# Designing a minibinder against acylphosphatase

Target sequence: MKTSVNEKGRVVCCRCYVSGRVQGVFFRATSRREAERLGLTGYAKNLLDGRVEVVACGDAAAVEALREWLHQGPPSAQVTAVVCETLFGEEYRGFSIG

Starting binder: SDEILDEIEIYGEDLFMDIFDRIERILLSFGLFEILSGGNPEEGIRRFQRIKEQFKRLFRQFIRILRRLLNQ

Here is the predicted structure of the unmutated complex.
Amino acid sequence: MKTSVNEKGRVVCCRCYVSGRVQGVFFRATSRREAERLGLTGYAKNLLDGRVEVVACGDAAAVEALREWLHQGPPSAQVTAVVCETLFGEEYRGFSIG
Amino acid sequence: SDEILDEIEIYGEDLFMDIFDRIERILLSFGLFEILSGGNPEEGIRRFQRIKEQFKRLFRQFIRILRRLLNQ
């Protein structure tokens, strides 16, 4: 039985916390650009503790591609950790900056 | 030109929000959110978030105006 028949239409969501020198370096803007290129919805938000919270929903392969990109970020960022968790029941229109 | 305006919108919004994030940290560090609410810091924080959203909407309106002007 082919397991790939339903994988393209499946929407998954993750919440990632990005640590390092990640605020004030356009992390949210470049995350939005990457998310839009990948067809993902969600948001990127600066947290008071210095991390960036990125929530992304969409195709599983696209979510994974964004997670891989988050480890690099924009040229001025220095990412030291990315910690992600699966979200359930989340729905977003577009990708915003919070 | 529309591609350039898209980049200006995305990066400009990040820049404006970063300014508000820095102001938020200053207000928190000095316990000044009470000023925004007349004594209730939790309401002060909520009011500040509403102000951030208002400026985000105004910035997007500004970009829409620029698109119209540049397309004349």

All structures and binding outcomes here came from computed models of the complex, not from measurements.

## Trial 1: Met17→Leu

Met17, on the binder's first helix, only grazed target Arg28 and Gly98. With this replacement, predicted binding improved, and the variant became the working design. Leu17 packed against target Arg28, Ile97 and Gly98, while binder Glu13 reached target Ile97 and binder Asp18 formed a salt bridge with target Arg28. The branched leucine probably fitted this patch more snugly than flexible methionine.

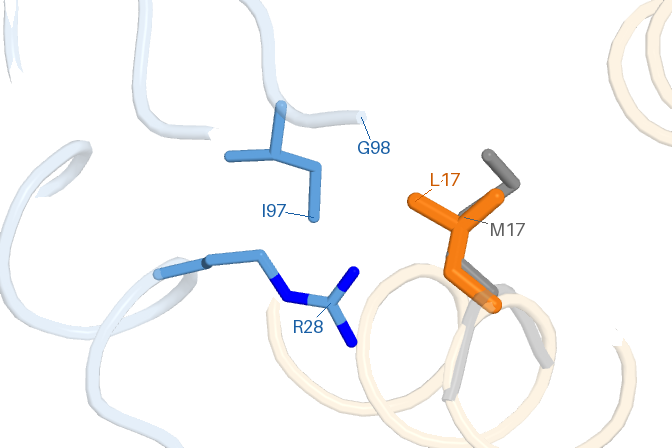
Met17→Leu beside target Arg28, Ile97 and Gly98, with the old side chain gray, the new one orange and target residues blue. The close-ups each come from a single predicted structure, whose polar contacts are dashed; the text follows the consensus of the predictions, so the two can differ.

## Trial 2: Asp18→Gln + Arg25→Leu

Binder Asp18 paired with target Arg28, and binder Arg25 hydrogen-bonded to target Gln23 and the Leu48 backbone. Relative to the working design, the pair did not appreciably alter the predicted association and was set aside. Gln18 rested against target Gly24, Leu25 found no lasting partner, and binder Asp14 lost a hydrogen bond to the target's Arg28 backbone. The lost polar contacts appeared dispensable.

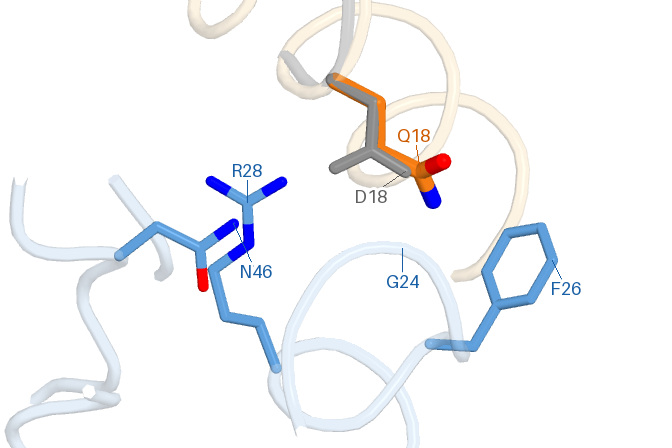
Asp18→Gln with target Gly24, Phe26, Arg28 and Asn46.

## Trial 3: Glu13→Arg + Leu17→Met

Binder Glu13 formed a salt bridge with target Arg32 and touched Ile97; binder Leu17 covered target Arg28, Ile97 and Gly98. Introducing both replacements sharply lowered predicted affinity, and neither was kept. Arg13 hydrogen-bonded to the target's Ile97 backbone, which binder Lys56 released, while binder Met17 and Asp18 no longer engaged target Arg28. Undoing the first trial probably explained part of the loss, with charge reversal near target Arg32 adding to it.

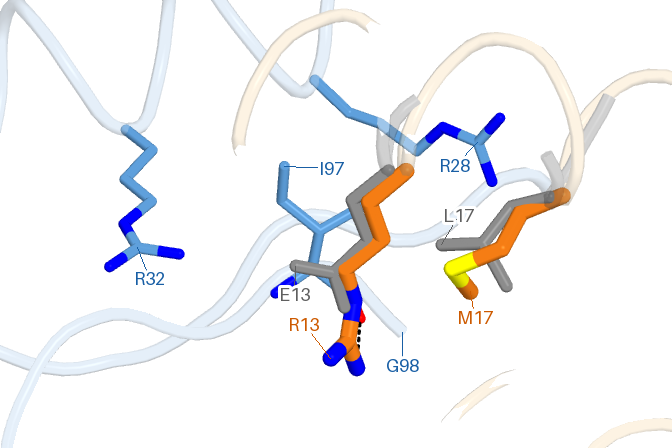
Glu13→Arg + Leu17→Met with target Arg28, Arg32, Ile97 and Gly98.

## Trial 4: Glu7→Leu + Arg25→Ala

Binder Glu7 made a salt bridge with target Arg33, while binder Arg25 bonded to target Gln23 and Leu48. The computed binding verdict was neutral, so the working design stood. Ala25 had no stable contact, but Leu7 and binder Ile10 both packed against target Arg33. Arginine has a nonpolar stem, and packing there may have offset the missing charge pair.

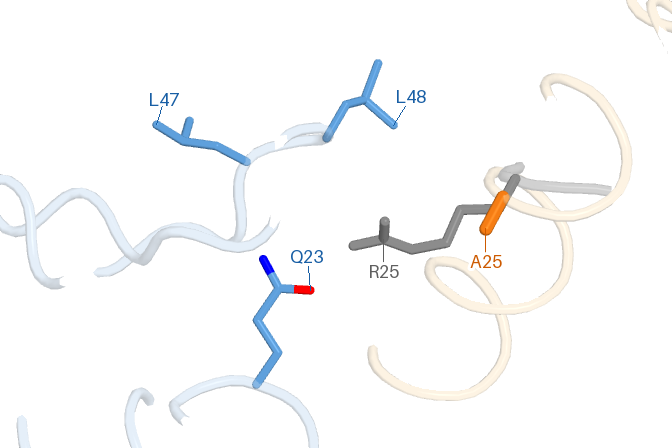
Arg25→Ala with target Gln23, Leu47 and Leu48.

## Trial 5: Tyr11→Phe

Binder Tyr11 lay against target Phe26, Ala29 and Thr30 and hydrogen-bonded to Arg33. The replacement amounted to a neutral change in predicted binding and was not adopted. Phe11 kept that packing and leaned on target Arg33 in place of the hydrogen bond, suggesting that the ring mattered more than its hydroxyl.

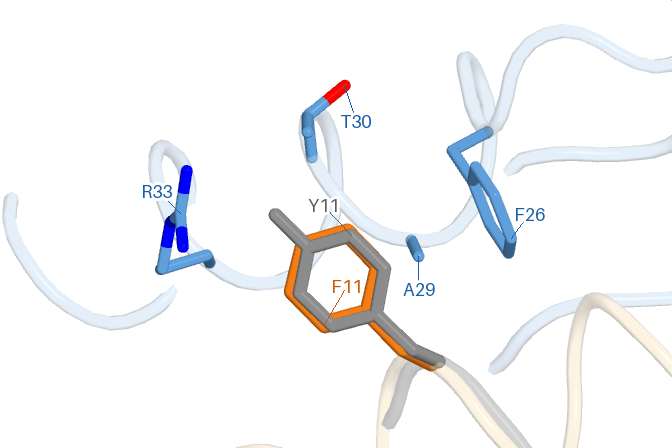
Tyr11→Phe with target Phe26, Ala29, Thr30 and Arg33.

## Trial 6: Arg25→Ile

Binder Arg25 offered hydrogen bonds to target Gln23 and the Leu48 backbone. Predicted binding was essentially unaffected by its replacement, and arginine stayed. Ile25 made no persistent contact with the target. Hydrogen bonds at an interface's edge compete with water, which may explain why these were worth so little.

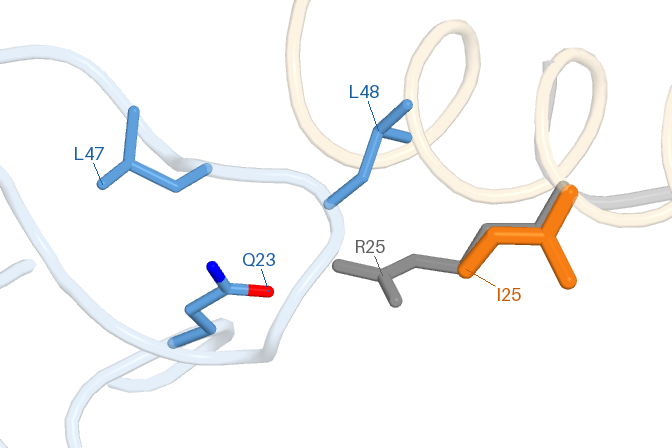
Arg25→Ile with target Gln23, Leu47 and Leu48.

## Trial 7: Ile10→Leu + Phe16→Leu

Binder Ile10 packed against target Ala29 and Arg32; Phe16, on the same binder helix, had no regular target partner. The pair strengthened the predicted association and entered the working design. Leu10 extended its packing to target Arg33, Leu16 stayed out of contact, and binder Asp14 lost a hydrogen bond to the target's Arg28 backbone. Leucine may have fitted the target helix better, but neither replacement was tested alone.

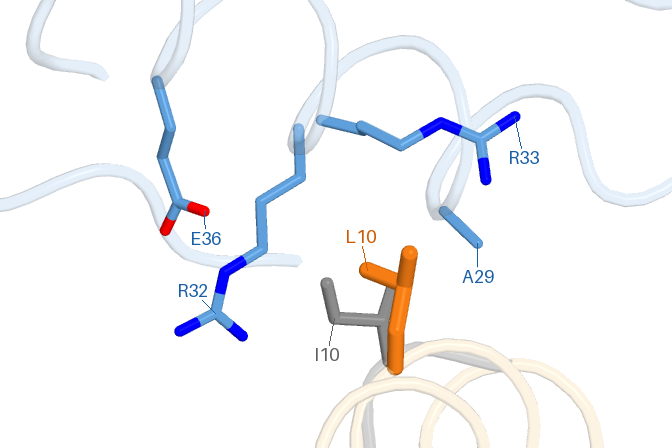
Ile10→Leu with target Ala29, Arg32, Arg33 and Glu36.

## Trial 8: Tyr11→Ile + Asp21→Gln

Binder Tyr11 contacted target Phe26, Thr30 and Arg33; binder Asp21 paired with target Arg28 and hydrogen-bonded to Asn46. Introducing these replacements greatly lowered predicted affinity, and both were dropped. Ile11 retained only target Phe26, and Gln21 bonded to the target's Gln23 backbone. The binder shifted, its Leu10 and Glu13 moving from target Arg32 to Arg28 and its Glu7 leaving target Arg33. Losing the ring, the charge or both probably unseated it.

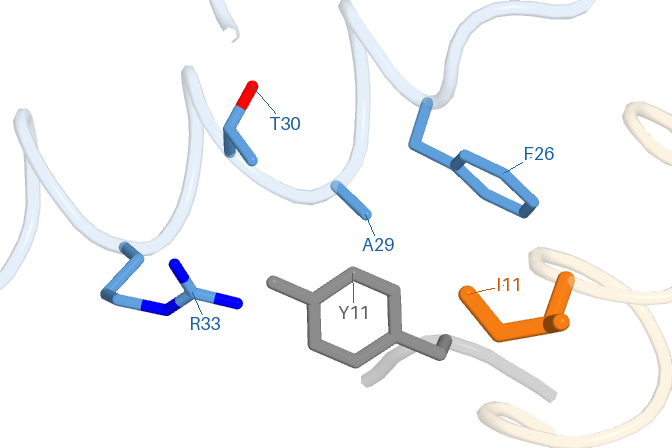
Tyr11→Ile with target Phe26, Ala29, Thr30 and Arg33.

## Trial 9: Leu17→Ala

Binder Leu17 sat against target Arg28, Ile97 and Gly98. The computed binding verdict on alanine was unfavorable, so leucine remained. Ala17 only brushed target Arg28 and Ile97, and binder Glu13 lost target Ile97, although binder Tyr11 gained target Ala29. A methyl group was probably too small to fill the space.

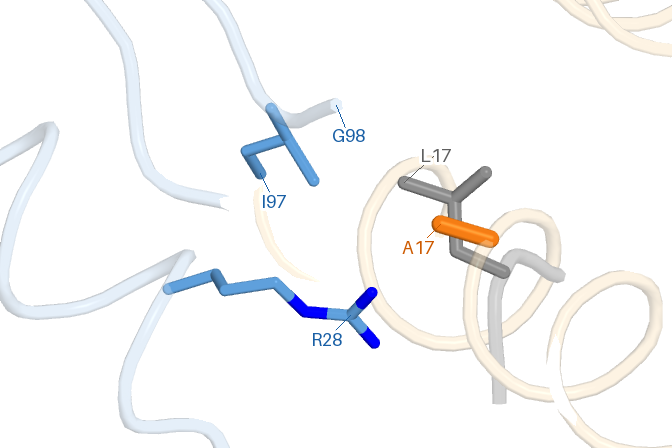
Leu17→Ala with target Arg28, Ile97 and Gly98.

## Trial 10: Arg22→Ile + Ser37→Gly

Neither Arg22, on the binder's first helix, nor Ser37, on its second, consistently touched the target. The pair proved an upgrade to predicted binding and was carried forward. The new residues made no lasting target contacts either, and binder Leu15 loosened its packing against target Phe26. The contacts did not explain this gain.

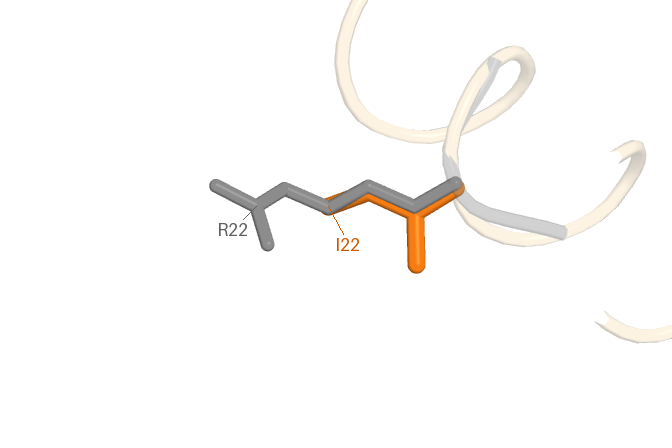
Arg22→Ile, with no target residue near enough to be drawn.

## Trial 11: Tyr11→Phe + Gln54→Phe

Binder Tyr11 packed against target Phe26, Thr30 and Arg33, hydrogen-bonding to the last; Gln54, on the binder's third helix, had no stable target contact. Modelled binding was about the same after both replacements, and neither was retained. Phe11 kept the packing and added target Ala29, while Phe54 stayed unengaged. Again, the aromatic ring seemed sufficient at position 11.

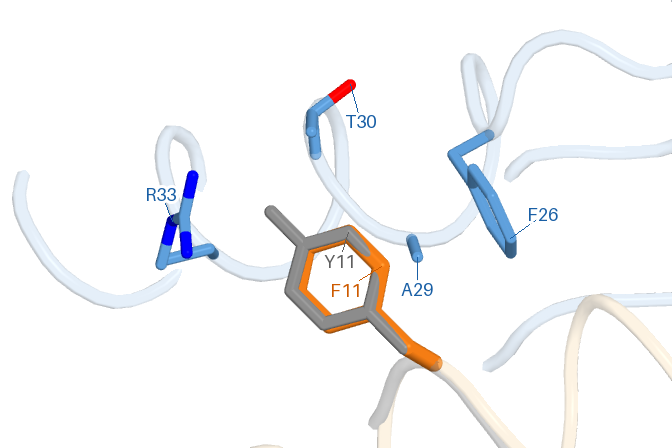
Tyr11→Phe with target Phe26, Ala29, Thr30 and Arg33.

## Trial 12: Glu13→Tyr + Asp18→Glu

Binder Glu13 paired with target Arg32 and touched Ile97, while binder Asp18 paired with target Arg28. The replacements weakened the predicted association, leaving the working design unchanged. Glu18 kept its salt bridge and added hydrogen bonds to target Gly24 and Asn46. Tyr13 touched target Ile97 but lost Arg32, and binder Lys56 released the target's Ile97 backbone. Those losses may have outweighed the added contacts, though the two replacements were not separated.

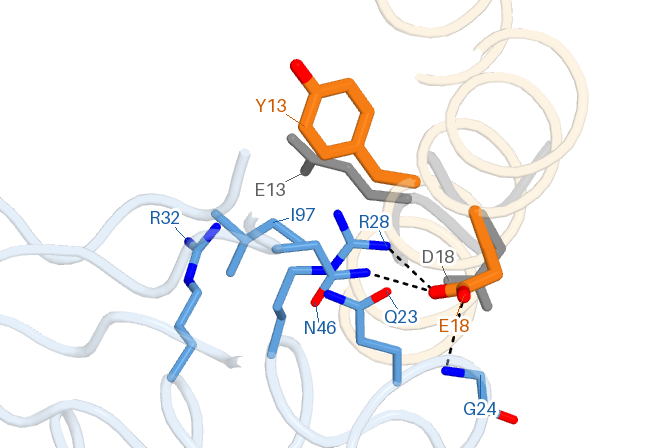
Glu13→Tyr + Asp18→Glu with target Gly24, Arg28, Arg32, Asn46 and Ile97.

## Trial 13: Tyr11→Ile + Asp14→Pro

Binder Tyr11 contacted target Phe26, Thr30 and Arg33. Binder Asp14 nestled against target Phe26, Arg28 and Ala29, with a salt bridge to Arg28 and backbone-mediated hydrogen bonds to Arg28 and Ala29. Introducing the pair drastically lowered predicted affinity, and it was discarded. The binder could not be placed reliably, so no new contacts could be read. Proline lacks the charge and tends to disrupt helices, but the missing ring may also have contributed.

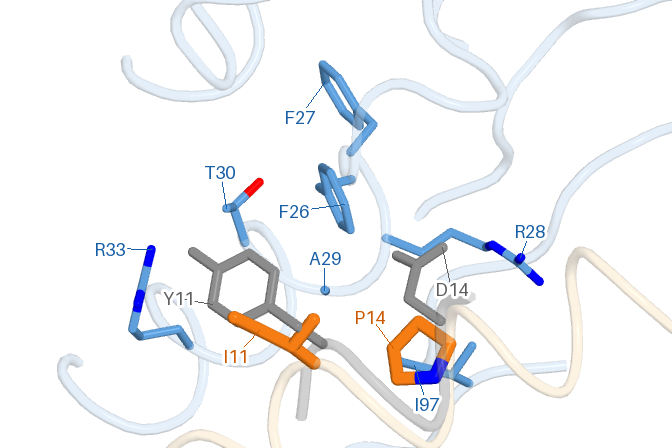
Tyr11→Ile + Asp14→Pro with target Phe26, Arg28, Ala29, Thr30 and Arg33.

## Trial 14: Glu7→Asp + Leu15→Phe

Binder Glu7 formed a salt bridge with target Arg33, and binder Leu15 skimmed target Phe26. The predicted binding verdict was neutral, and the working design stood. The shorter Asp7 hardly reached target Arg33, Phe15 still only skimmed target Phe26, and binder Tyr11 gained target Ala29. As in trial 4, this salt bridge appeared optional.

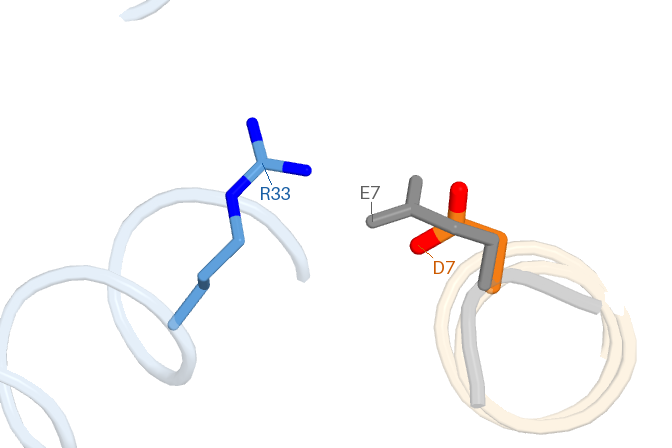
Glu7→Asp with target Arg33.

## Trial 15: Tyr11→Met + Leu17→Phe

Binder Tyr11 spanned target Phe26, Thr30 and Arg33, and binder Leu17 spanned target Arg28, Ile97 and Gly98. The pair was a large downgrade to predicted binding and was rejected. Met11 held only target Phe26, and Phe17 lost target Arg28. Binder Lys56 released target Ile97, although binder Leu28 gained target Leu48. Both new side chains were hydrophobic, so shape probably mattered at one or both positions.

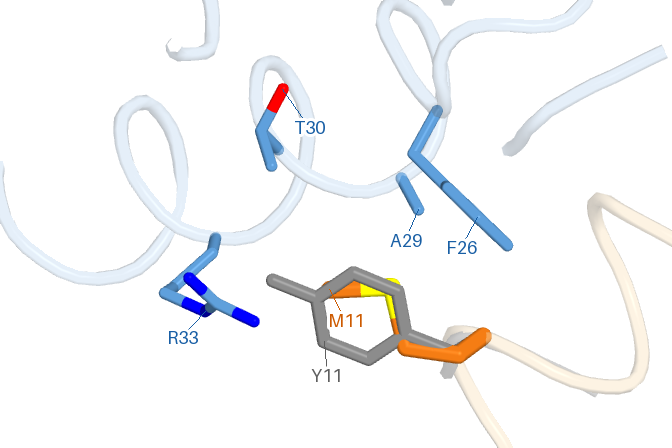
Tyr11→Met with target Phe26, Ala29, Thr30 and Arg33.

## Trial 16: Glu13→Arg + Leu15→His

Binder Glu13 engaged target Arg32 and Ile97, while binder Leu15 lightly touched target Phe26. Predicted binding suffered badly, and neither replacement was kept. His15 remained marginal. Arg13 packed against target Ile97 and bonded to its backbone, which binder Lys56 no longer did, but brought a positive charge close to target Arg32. Trading attraction for repulsion was a likely cause, consistent with trial 3, though a histidine effect could not be excluded.

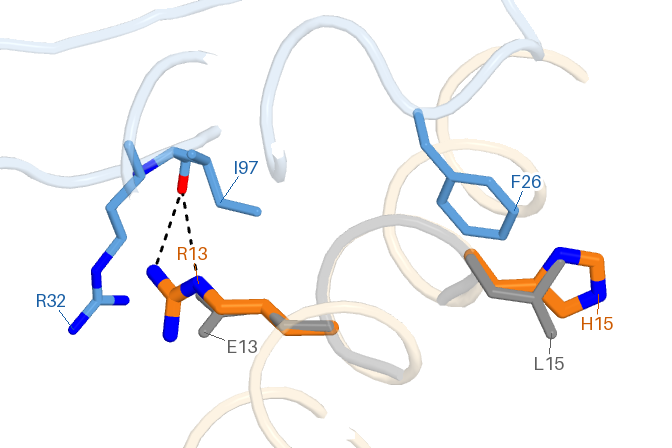
Glu13→Arg + Leu15→His with target Phe26, Arg32 and Ile97.

## Trial 17: Asp14→Tyr + Asp21→Leu

Both binder aspartates formed salt bridges with target Arg28; Asp14 also contacted target Phe26 and Ala29, and Asp21 bonded to target Asn46. Relative to the working design, the pair severely weakened the predicted association and was dropped. No dependable binding arrangement emerged. Removing both acids probably dismantled the network around target Arg28, and the bulky tyrosine may have crowded the site.

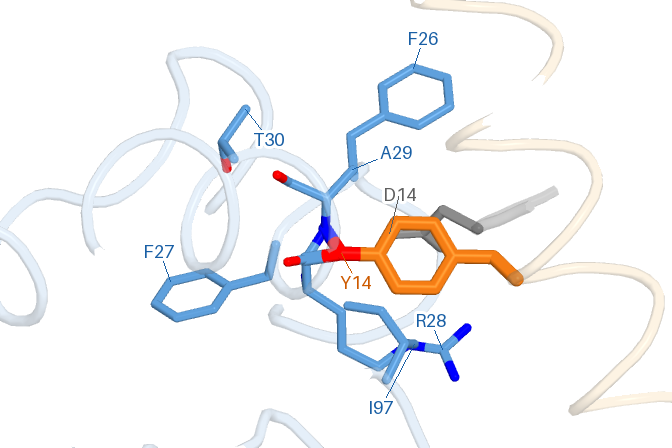
Asp14→Tyr with target Phe26, Phe27, Arg28, Ala29, Thr30 and Ile97.

## The final design

The best design came from trial 10 and carried Ile10→Leu + Phe16→Leu + Met17→Leu + Arg22→Ile + Ser37→Gly. Its predicted binding was far better than the starting binder's, and its interface was modelled with confidence.

Final binder: SDEILDEIELYGEDLLLDIFDIIERILLSFGLFEILGGGNPEEGIRRFQRIKEQFKRLFRQFIRILRRLLNQ

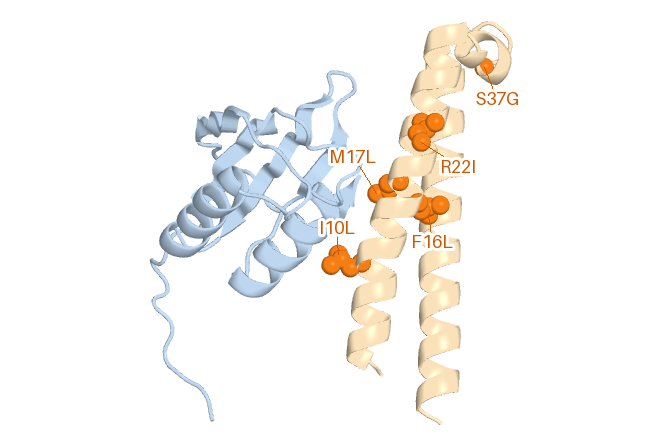
The final complex, with the target pale blue, the binder pale orange and side chains that differ from the start as orange spheres.

## What this target wants from a binder

The predictions favored a helix that offered acids to the target's arginines and well-fitted nonpolar side chains alongside them. Binder Asp14 and Asp21 engaged target Arg28, and binder Glu13 met target Arg32. Every variant lacking one of these acids fared worse, although each also carried another replacement.

For packing, the predictions favored leucine at binder position 17, against target Arg28, Ile97 and Gly98, and an aromatic ring, tyrosine or phenylalanine, at position 11, against target Phe26, Thr30 and Arg33. Binder Leu10 appeared to suit target Ala29, Arg32 and Arg33, though it shared its gain with binder Leu16. Binder positions 7, 15, 18 and 25 each tolerated some change.

The models argued against alanine or methionine at binder position 17. On the weaker evidence of paired replacements, they also disfavored arginine or tyrosine at 13, isoleucine or methionine at 11, proline or tyrosine at 14, and an uncharged residue at 21.